Mutating a nanobody against a Longimonas thioesterase

Our target is a thioesterase from Longimonas, or possibly one domain of it: MPRTRIAIPDDAAVMHTATLPVRWGDMDAFRHVNNTKFFRYFEQTRVEWLRTLPGASMEGEVGPVVAHTACAFKQPLRHPATVRVELLSGVPGRSSIETYYRITTEAAPDTVVARGSASIVWIDFATGRPVALPDAMREALPA

Our starting nanobody, numbered sequentially along the chain: EVQLVESGGGLVQAGGSLRLSCVASGIDIGKSVMAWYRQPPGNERDWVATIVKKYTNLADSVKGRFTVSRDNAKNTLYLQMNSLEPEDTATYYCWDKWKGIWGQGTLVTVSS

Computed backbone of the complex, before any changes:
């Protein structure tokens, strides 16, 4: 099986940790969590993180979109389980945040189940063009 | 070493007010990202408020009732809690994002 590597930068720091139950319906016919559900675990963690940030309104004319996302699957995951999802990030770009994800379970916190990445870009929804991150948000991110 | 020490918790009737304090040592809270979290009995820790420089943010469940602030001269973070409800019953923790450290927590109990 080819290895897909998601390199988390050495200077990335943990920004948020979410604890999420694996639902029975997350599994597919092979009785393991379907690969697509890992992206939902990333999304939930990201949304929880963003709402804690000053200036990260989700109701305005500007907001985040995912430009790229990837997942490297390390271990099968089955219901029942509770996942811990760590979201990491480093110094943001002008209009973008690179996020990285590390998934373990409560039952096996030292065993990585999956790693992920997502590039988040702030855009003006009317124009579709990138905009600078809000100043308040930058103050709460790595410098 | 870096330490965060919360105080000000206690028993209060619904509708009442409390002010929590978090005294920091070993860091300059004025240059850090500070937050309050709470852990209701039998539940996970929930985010309450963030403060960095002049910017603040509060969870929807406490907006309009709670205020986060700090006194840089005393190196102390505050959480002013007004119009308290029984659902606010929790152990409240202060947190320093850059050091990844927590205080010991202070218990707030709101009676009906």

Every structure and outcome here is a computed prediction, and none has been tested by experiment.

Trial 1 changes lysine 53 to arginine and tyrosine 55 to phenylalanine, both in the binder's CDR2. Lys53 forms a salt bridge with target Glu139, and Tyr55 rests against target Pro54, Ala136 and Glu139. The predicted call on this pair: worse. Arg53 keeps the salt bridge, while Phe55 trades Glu139 for target Asp135. We cannot yet say which mutation is responsible, and we keep the starting design.

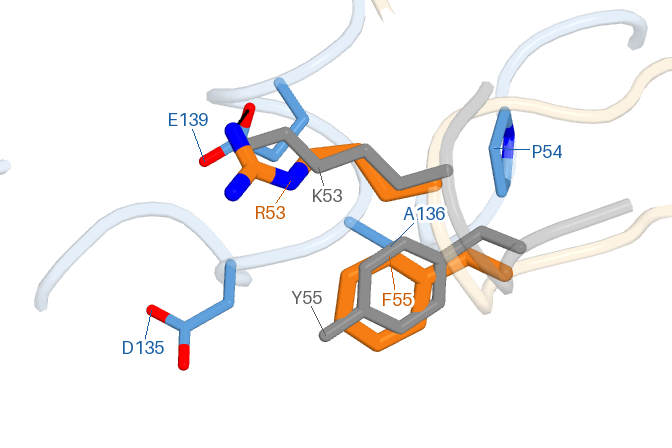
Lysine 53 to arginine and tyrosine 55 to phenylalanine, with old side chains in gray, new ones in orange, and target Pro54, Asp135, Ala136 and Glu139 in blue. Throughout, dashed lines are the polar contacts of just the one model drawn; the description keeps to bonds found in a majority of the models.

Trial 2, also in CDR2, changes threonine 50 to serine and asparagine 57 to valine. Thr50 hydrogen bonds to the backbone of target Thr52. Asn57 bonds to the backbone of target Arg51 and Leu53, and lies against Leu53 and Pro54. Once these mutations are introduced, the binder is predicted to be neither tighter nor weaker. Ser50 keeps its bond, and Val57 keeps the packing but loses the hydrogen bonds. Added contact from binder Val52 may offset that loss. Neither mutation is carried forward.

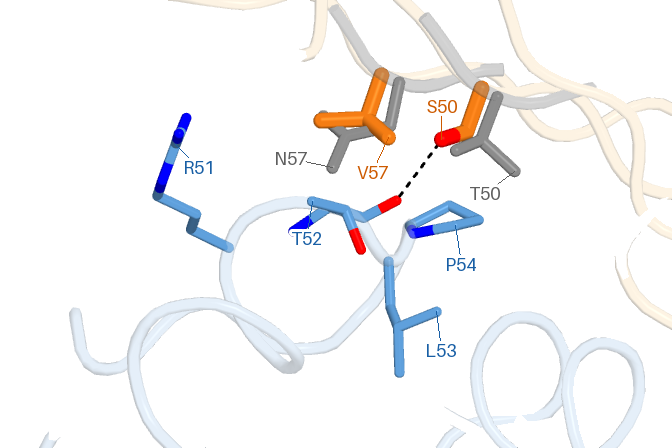
Threonine 50 to serine and asparagine 57 to valine, beside target Arg51, Thr52, Leu53 and Pro54.

Trial 3 takes threonine 50 to serine alone, at that same bond to target Thr52. The prediction is that this may leave the binder far weaker than the running best. No reliable bound structure emerges, and we drop the mutation. Serine keeps the hydroxyl but lacks a methyl group that might help position it. Yet serine is tolerated alongside Val57, and the contacts do not explain the difference.

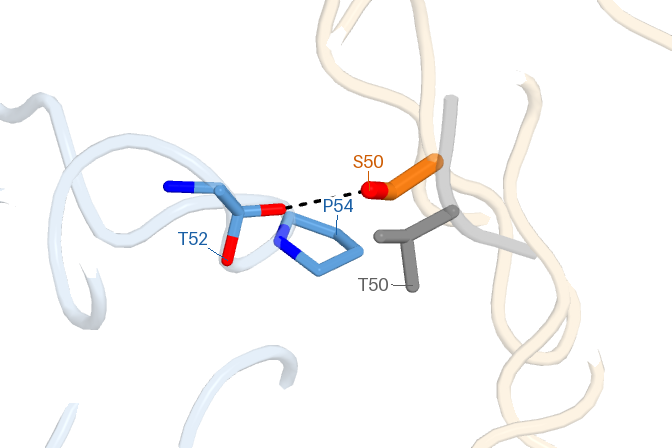
Threonine 50 to serine, near target Thr52 and Pro54.

Trial 4 changes threonine 56 to phenylalanine, at a CDR2 position that only grazes target Pro54. For predicted affinity, we note an improvement over the running best. The new ring also just brushes Pro54, so the contacts offer no clear reason. We carry Phe56 forward.

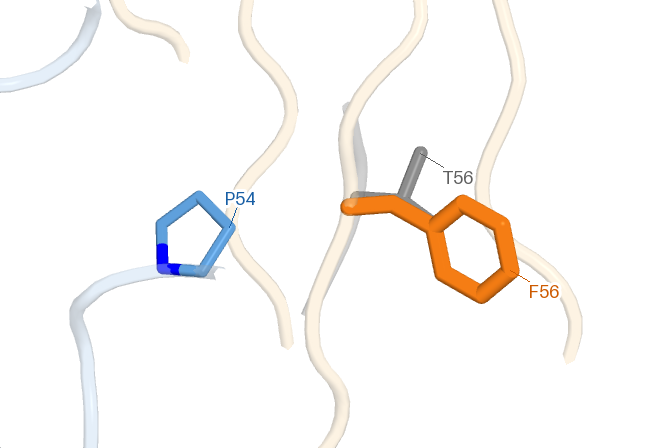
Threonine 56 to phenylalanine, next to target Pro54.

Trial 5 moves to CDR3, with lysine 97 to methionine and glycine 100 to glutamine. Lys97 lies against target Met15 and bonds to the backbone of target Ala140, while Gly100 has no lasting contact. The computed call: better. Met97 loses that bond and only skims target Val14, Met15, Trp49 and Ala140. Gln100 meets Val14 and hydrogen bonds to its backbone, and binder Asp46 gains a salt bridge with target Arg51. Removing a charge from a nonpolar patch could help, as could the new bonds, but we cannot divide the credit. Both mutations join the running best.

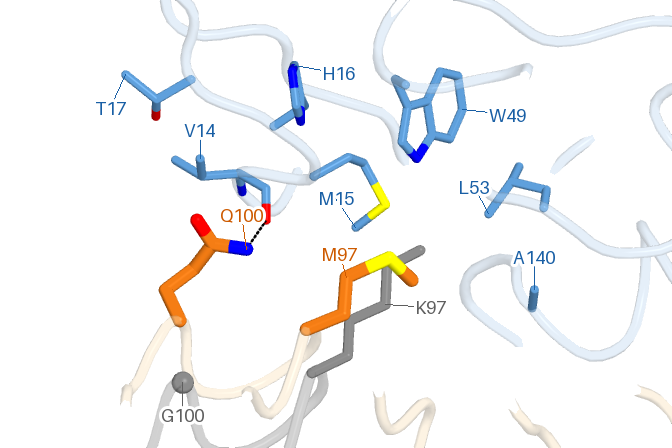
Lysine 97 to methionine and glycine 100 to glutamine, among target residues including Val14, Met15, Trp49 and Ala140.

Trial 6 pairs threonine 50 to asparagine with tyrosine 55 to phenylalanine. Recall that Thr50 bonds to target Thr52, and Tyr55 covers target Pro54, Ala136 and Glu139. With both in place, the binder is expected to become far weaker. Its position on the target is uncertain, so we have no new contacts to read. Perhaps an amide cannot match the geometry of threonine's hydroxyl, though either mutation could contribute. We keep neither.

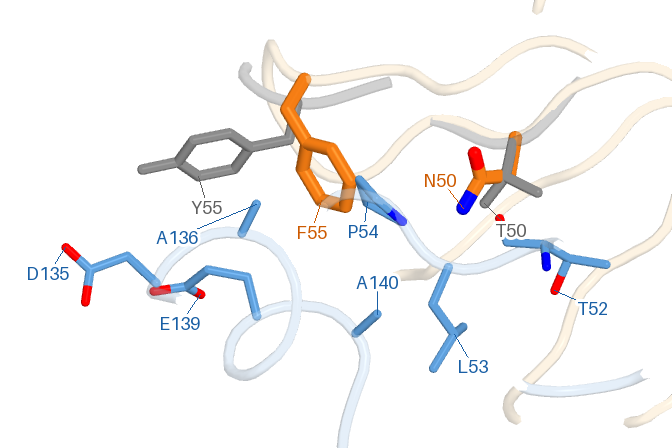
Threonine 50 to asparagine and tyrosine 55 to phenylalanine, overlaid on the earlier design's pose near target Thr52, Pro54, Ala136 and Glu139.

Trial 7 changes threonine 50 to valine and lysine 53 to arginine, the partners of target Thr52 and Glu139 respectively. Relative to the running best, these may make predicted binding much weaker. The variant cannot be placed with confidence, and we set it aside. Valine has threonine's shape without its hydrogen-bonding hydroxyl, a plausible cost, but the arginine may share the blame.

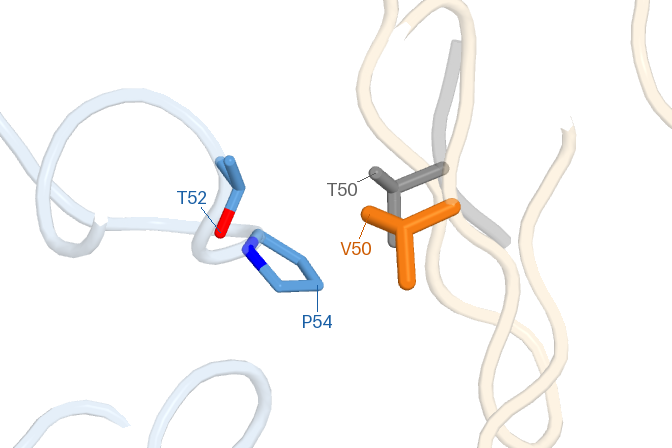
Threonine 50 to valine, near target Thr52 and Pro54.

Trial 8 changes phenylalanine 56 to leucine and glutamine 100 to alanine. Phe56 brushes target Pro54, and Gln100 holds the backbone of target Val14. In modelled affinity, we see a decline from the running best. Leu56 makes no consistent contact, Ala100 hardly reaches Val14, and binder Asp46 loses its salt bridge. The missing glutamine bond is a likely cost, apparently not repaid by contacts gained at binder Asn57, Met97 and Trp98. The running best stands.

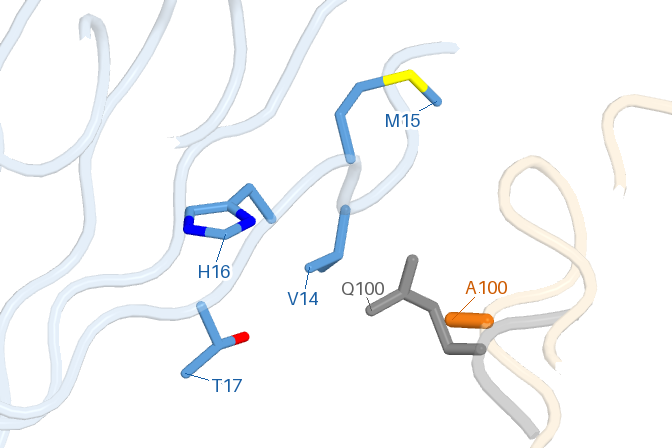
Glutamine 100 to alanine, beside target Val14, Met15, His16 and Thr17.

Trial 9 changes only glutamine 100 to tryptophan, again replacing the partner of target Val14. Once tryptophan is in, we have a much weaker binder by prediction. The ring spreads along the target strand from Val14 to Thr17, but the backbone bond is gone, as is the salt bridge from binder Asp46. Touching more of the target seems a poor exchange for those polar interactions, so Gln100 stays.

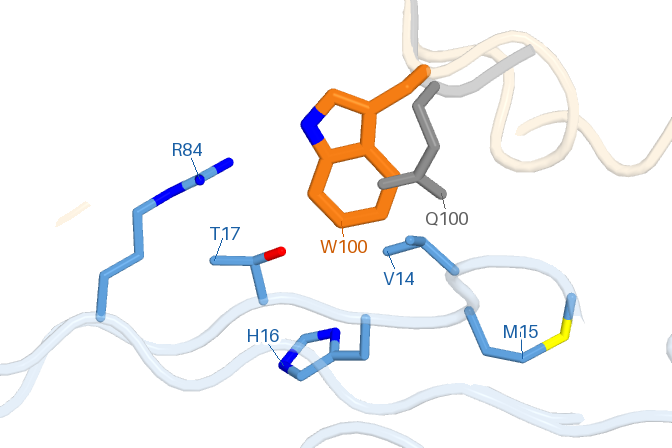
Glutamine 100 to tryptophan, with target Val14 through Thr17 and Arg84.

Trial 10 changes threonine 50 to arginine and tyrosine 55 to glycine, replacing the hydroxyl at target Thr52 and the ring over target Pro54, Ala136 and Glu139. The predicted verdict: far worse. We get no trustworthy complex and keep neither mutation. Arginine may be too long for this site, and glycine removes the ring's whole packing surface, so either could be the cause.

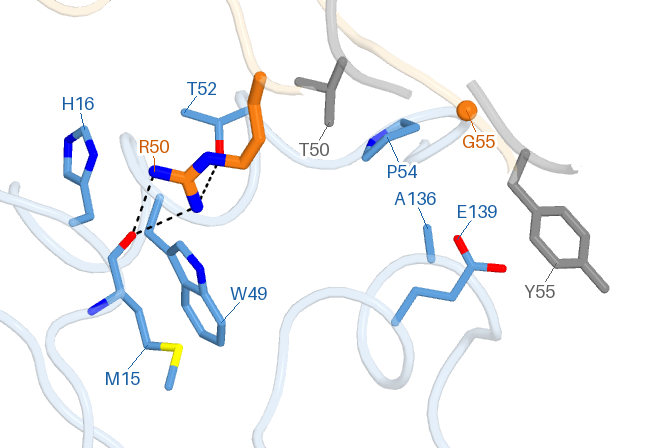
Threonine 50 to arginine and tyrosine 55 to glycine, with target residues including Trp49, Thr52, Pro54, Ala136 and Glu139.

Trial 11 isolates tyrosine 55 to phenylalanine, taking just the hydroxyl off that same ring. With this mutation, the modelled binder holds about as tightly as before. Phe55 sits against target Pro54, Asp135 and Ala136 and lets go of Glu139, so the hydroxyl appears dispensable. That points toward Asn50 as the problem in trial 6 and, less firmly because the background differs, toward Arg53 in trial 1. We retain Tyr55.

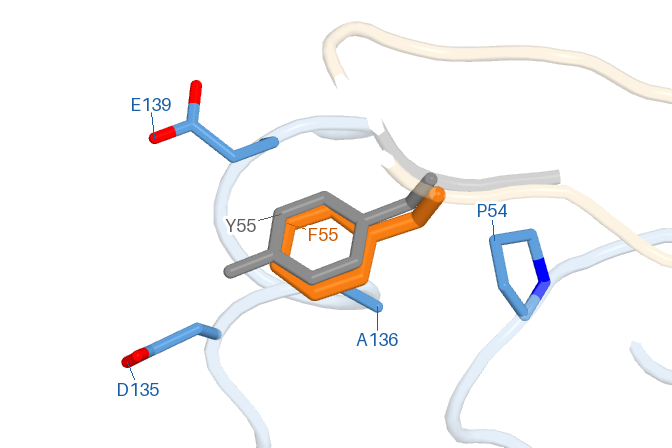
Tyrosine 55 to phenylalanine, with target Pro54, Asp135, Ala136 and Glu139.

Trial 12 changes lysine 53 to isoleucine, at the salt bridge to target Glu139. By the computation, this may render the binder far less able to bind than the running best. No dependable binding arrangement is found. A branched, nonpolar side chain cannot pair with glutamate, which probably matters here, although trial 1 suggests that charge alone may not be enough. Lys53 stays.

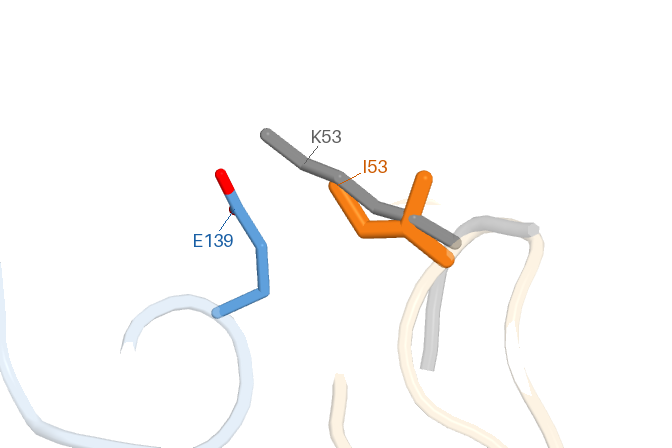
Lysine 53 to isoleucine, overlaid on the earlier design's pose beside target Glu139.

Trial 13 changes threonine 50 to aspartate and tyrosine 55 to isoleucine, the residues that meet target Thr52 and the patch around target Pro54. Expected affinity shows a steep decline from the running best. The bound structure is again unreliable, and we discard both. Charged aspartate cannot donate a hydrogen bond as threonine can, and isoleucine lacks a flat ring, but we cannot separate these possible costs.

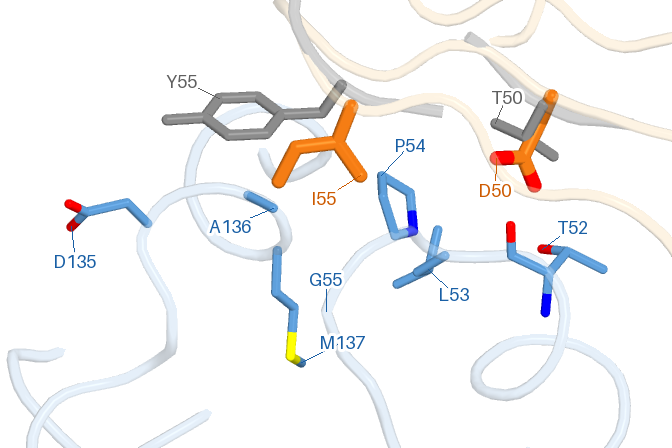
Threonine 50 to aspartate and tyrosine 55 to isoleucine, overlaid on the earlier design's pose near target Thr52, Pro54, Asp135 and Ala136.

Trial 14 takes phenylalanine 56 to leucine alone, at its glancing contact with target Pro54. The computed call: no real difference. Leu56 grazes Pro54 too, and binder Asn57 adds a bond to the backbone of target Thr52. An aromatic ring seems unnecessary here, which makes Ala100 the likelier cause of the decline in trial 8. We stay with Phe56.

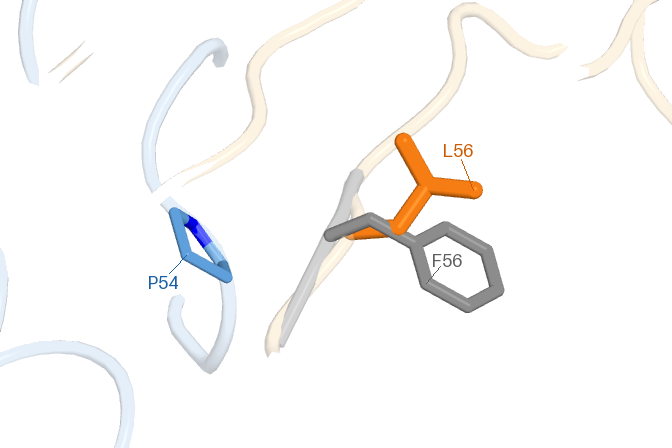
Phenylalanine 56 to leucine, next to target Pro54.

Trial 15 changes valine 52 to asparagine and phenylalanine 56 to isoleucine. Val52, in CDR2, nestles among target Pro54, Glu139 and Ala140, while Phe56 only skims Pro54. Once both are introduced, predicted binding becomes far weaker. There is no convincing complex to inspect, and neither is kept. A polar amide in valine's largely nonpolar niche is the natural suspect, but isoleucine has not been tested alone.

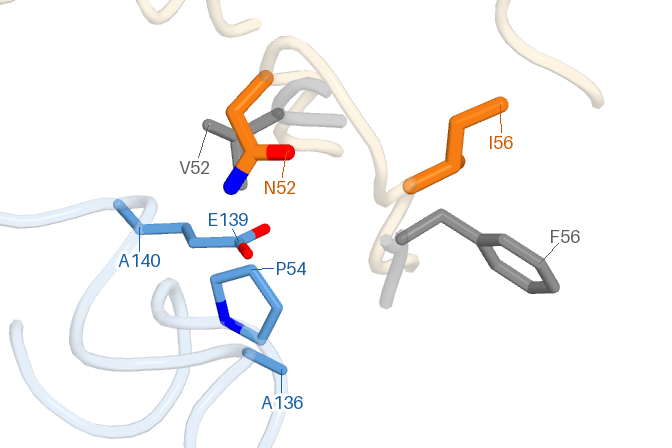
Valine 52 to asparagine and phenylalanine 56 to isoleucine, with target Pro54, Ala136, Glu139 and Ala140.

Trial 16 changes glycine 30 to aspartate in CDR1 and lysine 99 to arginine in CDR3. Neither original residue has a persistent contact with the target. Together, the prediction says, they may make the binder stronger than the running best. The new residues make no lasting contact either, but binder Met97 now settles against target Trp49 and Leu53, and binder Trp98 bonds to the backbone of target Ala140. The effect may be indirect, through loop shape, and we cannot assign it to one mutation. Both are carried forward.

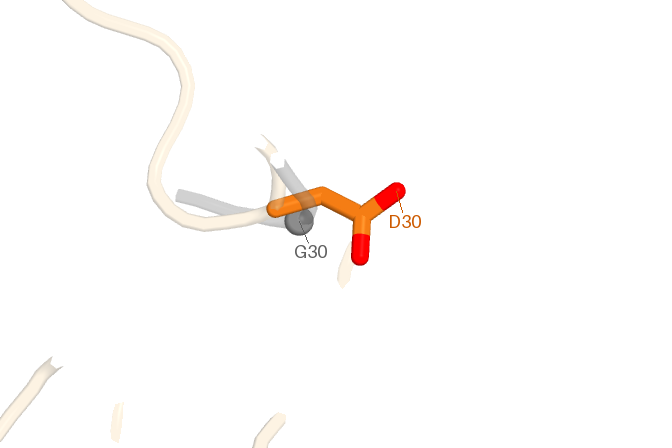
Glycine 30 to aspartate, with no target residue near enough to be drawn.

That gives us the best design overall, carrying Asp30, Phe56, Met97, Arg99 and Gln100, and predicted to bind far better than the start: EVQLVESGGGLVQAGGSLRLSCVASGIDIDKSVMAWYRQPPGNERDWVATIVKKYFNLADSVKGRFTVSRDNAKNTLYLQMNSLEPEDTATYYCWDMWRQIWGQGTLVTVSS

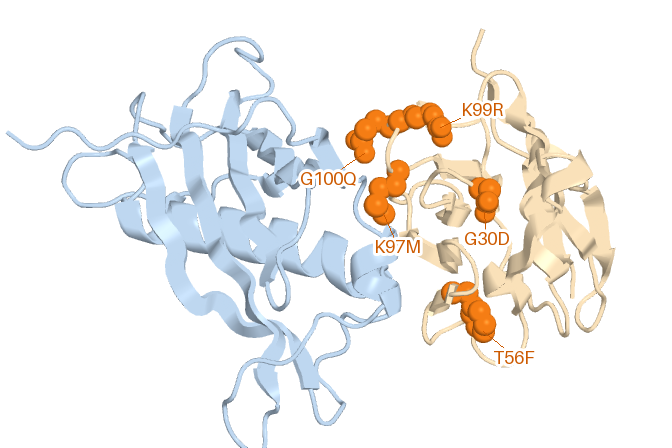
The final complex, with the target in pale blue, the binder in pale orange, and side chains that differ from the start as orange spheres.

So what does this target want from a binder? In CDR2, the predictions favor threonine at 50 to bond with the backbone of target Thr52, a small nonpolar residue at 52, and an aromatic ring at 55 over target Pro54 and Ala136. They favor lysine at 53 against target Glu139, although the final model shows packing there without the salt bridge. Position 56 accepts phenylalanine or leucine, and binder Asn57 bonds to the target backbone nearby.

In CDR3, they favor methionine at 97 against target Trp49 and Leu53, together with glutamine at 100 to bond with the backbone of target Val14 and Met15. Binder Trp98 and Val33 meet target Ala140, and framework Asp46 and Trp47 engage target Arg51, though no trial tests those positions.

The predictions argue against replacing Thr50, making position 53 nonpolar, or trading the hydrogen bonds of Gln100 for bulk, and more tentatively against arginine at 53, a polar residue at 52 or alanine at 100.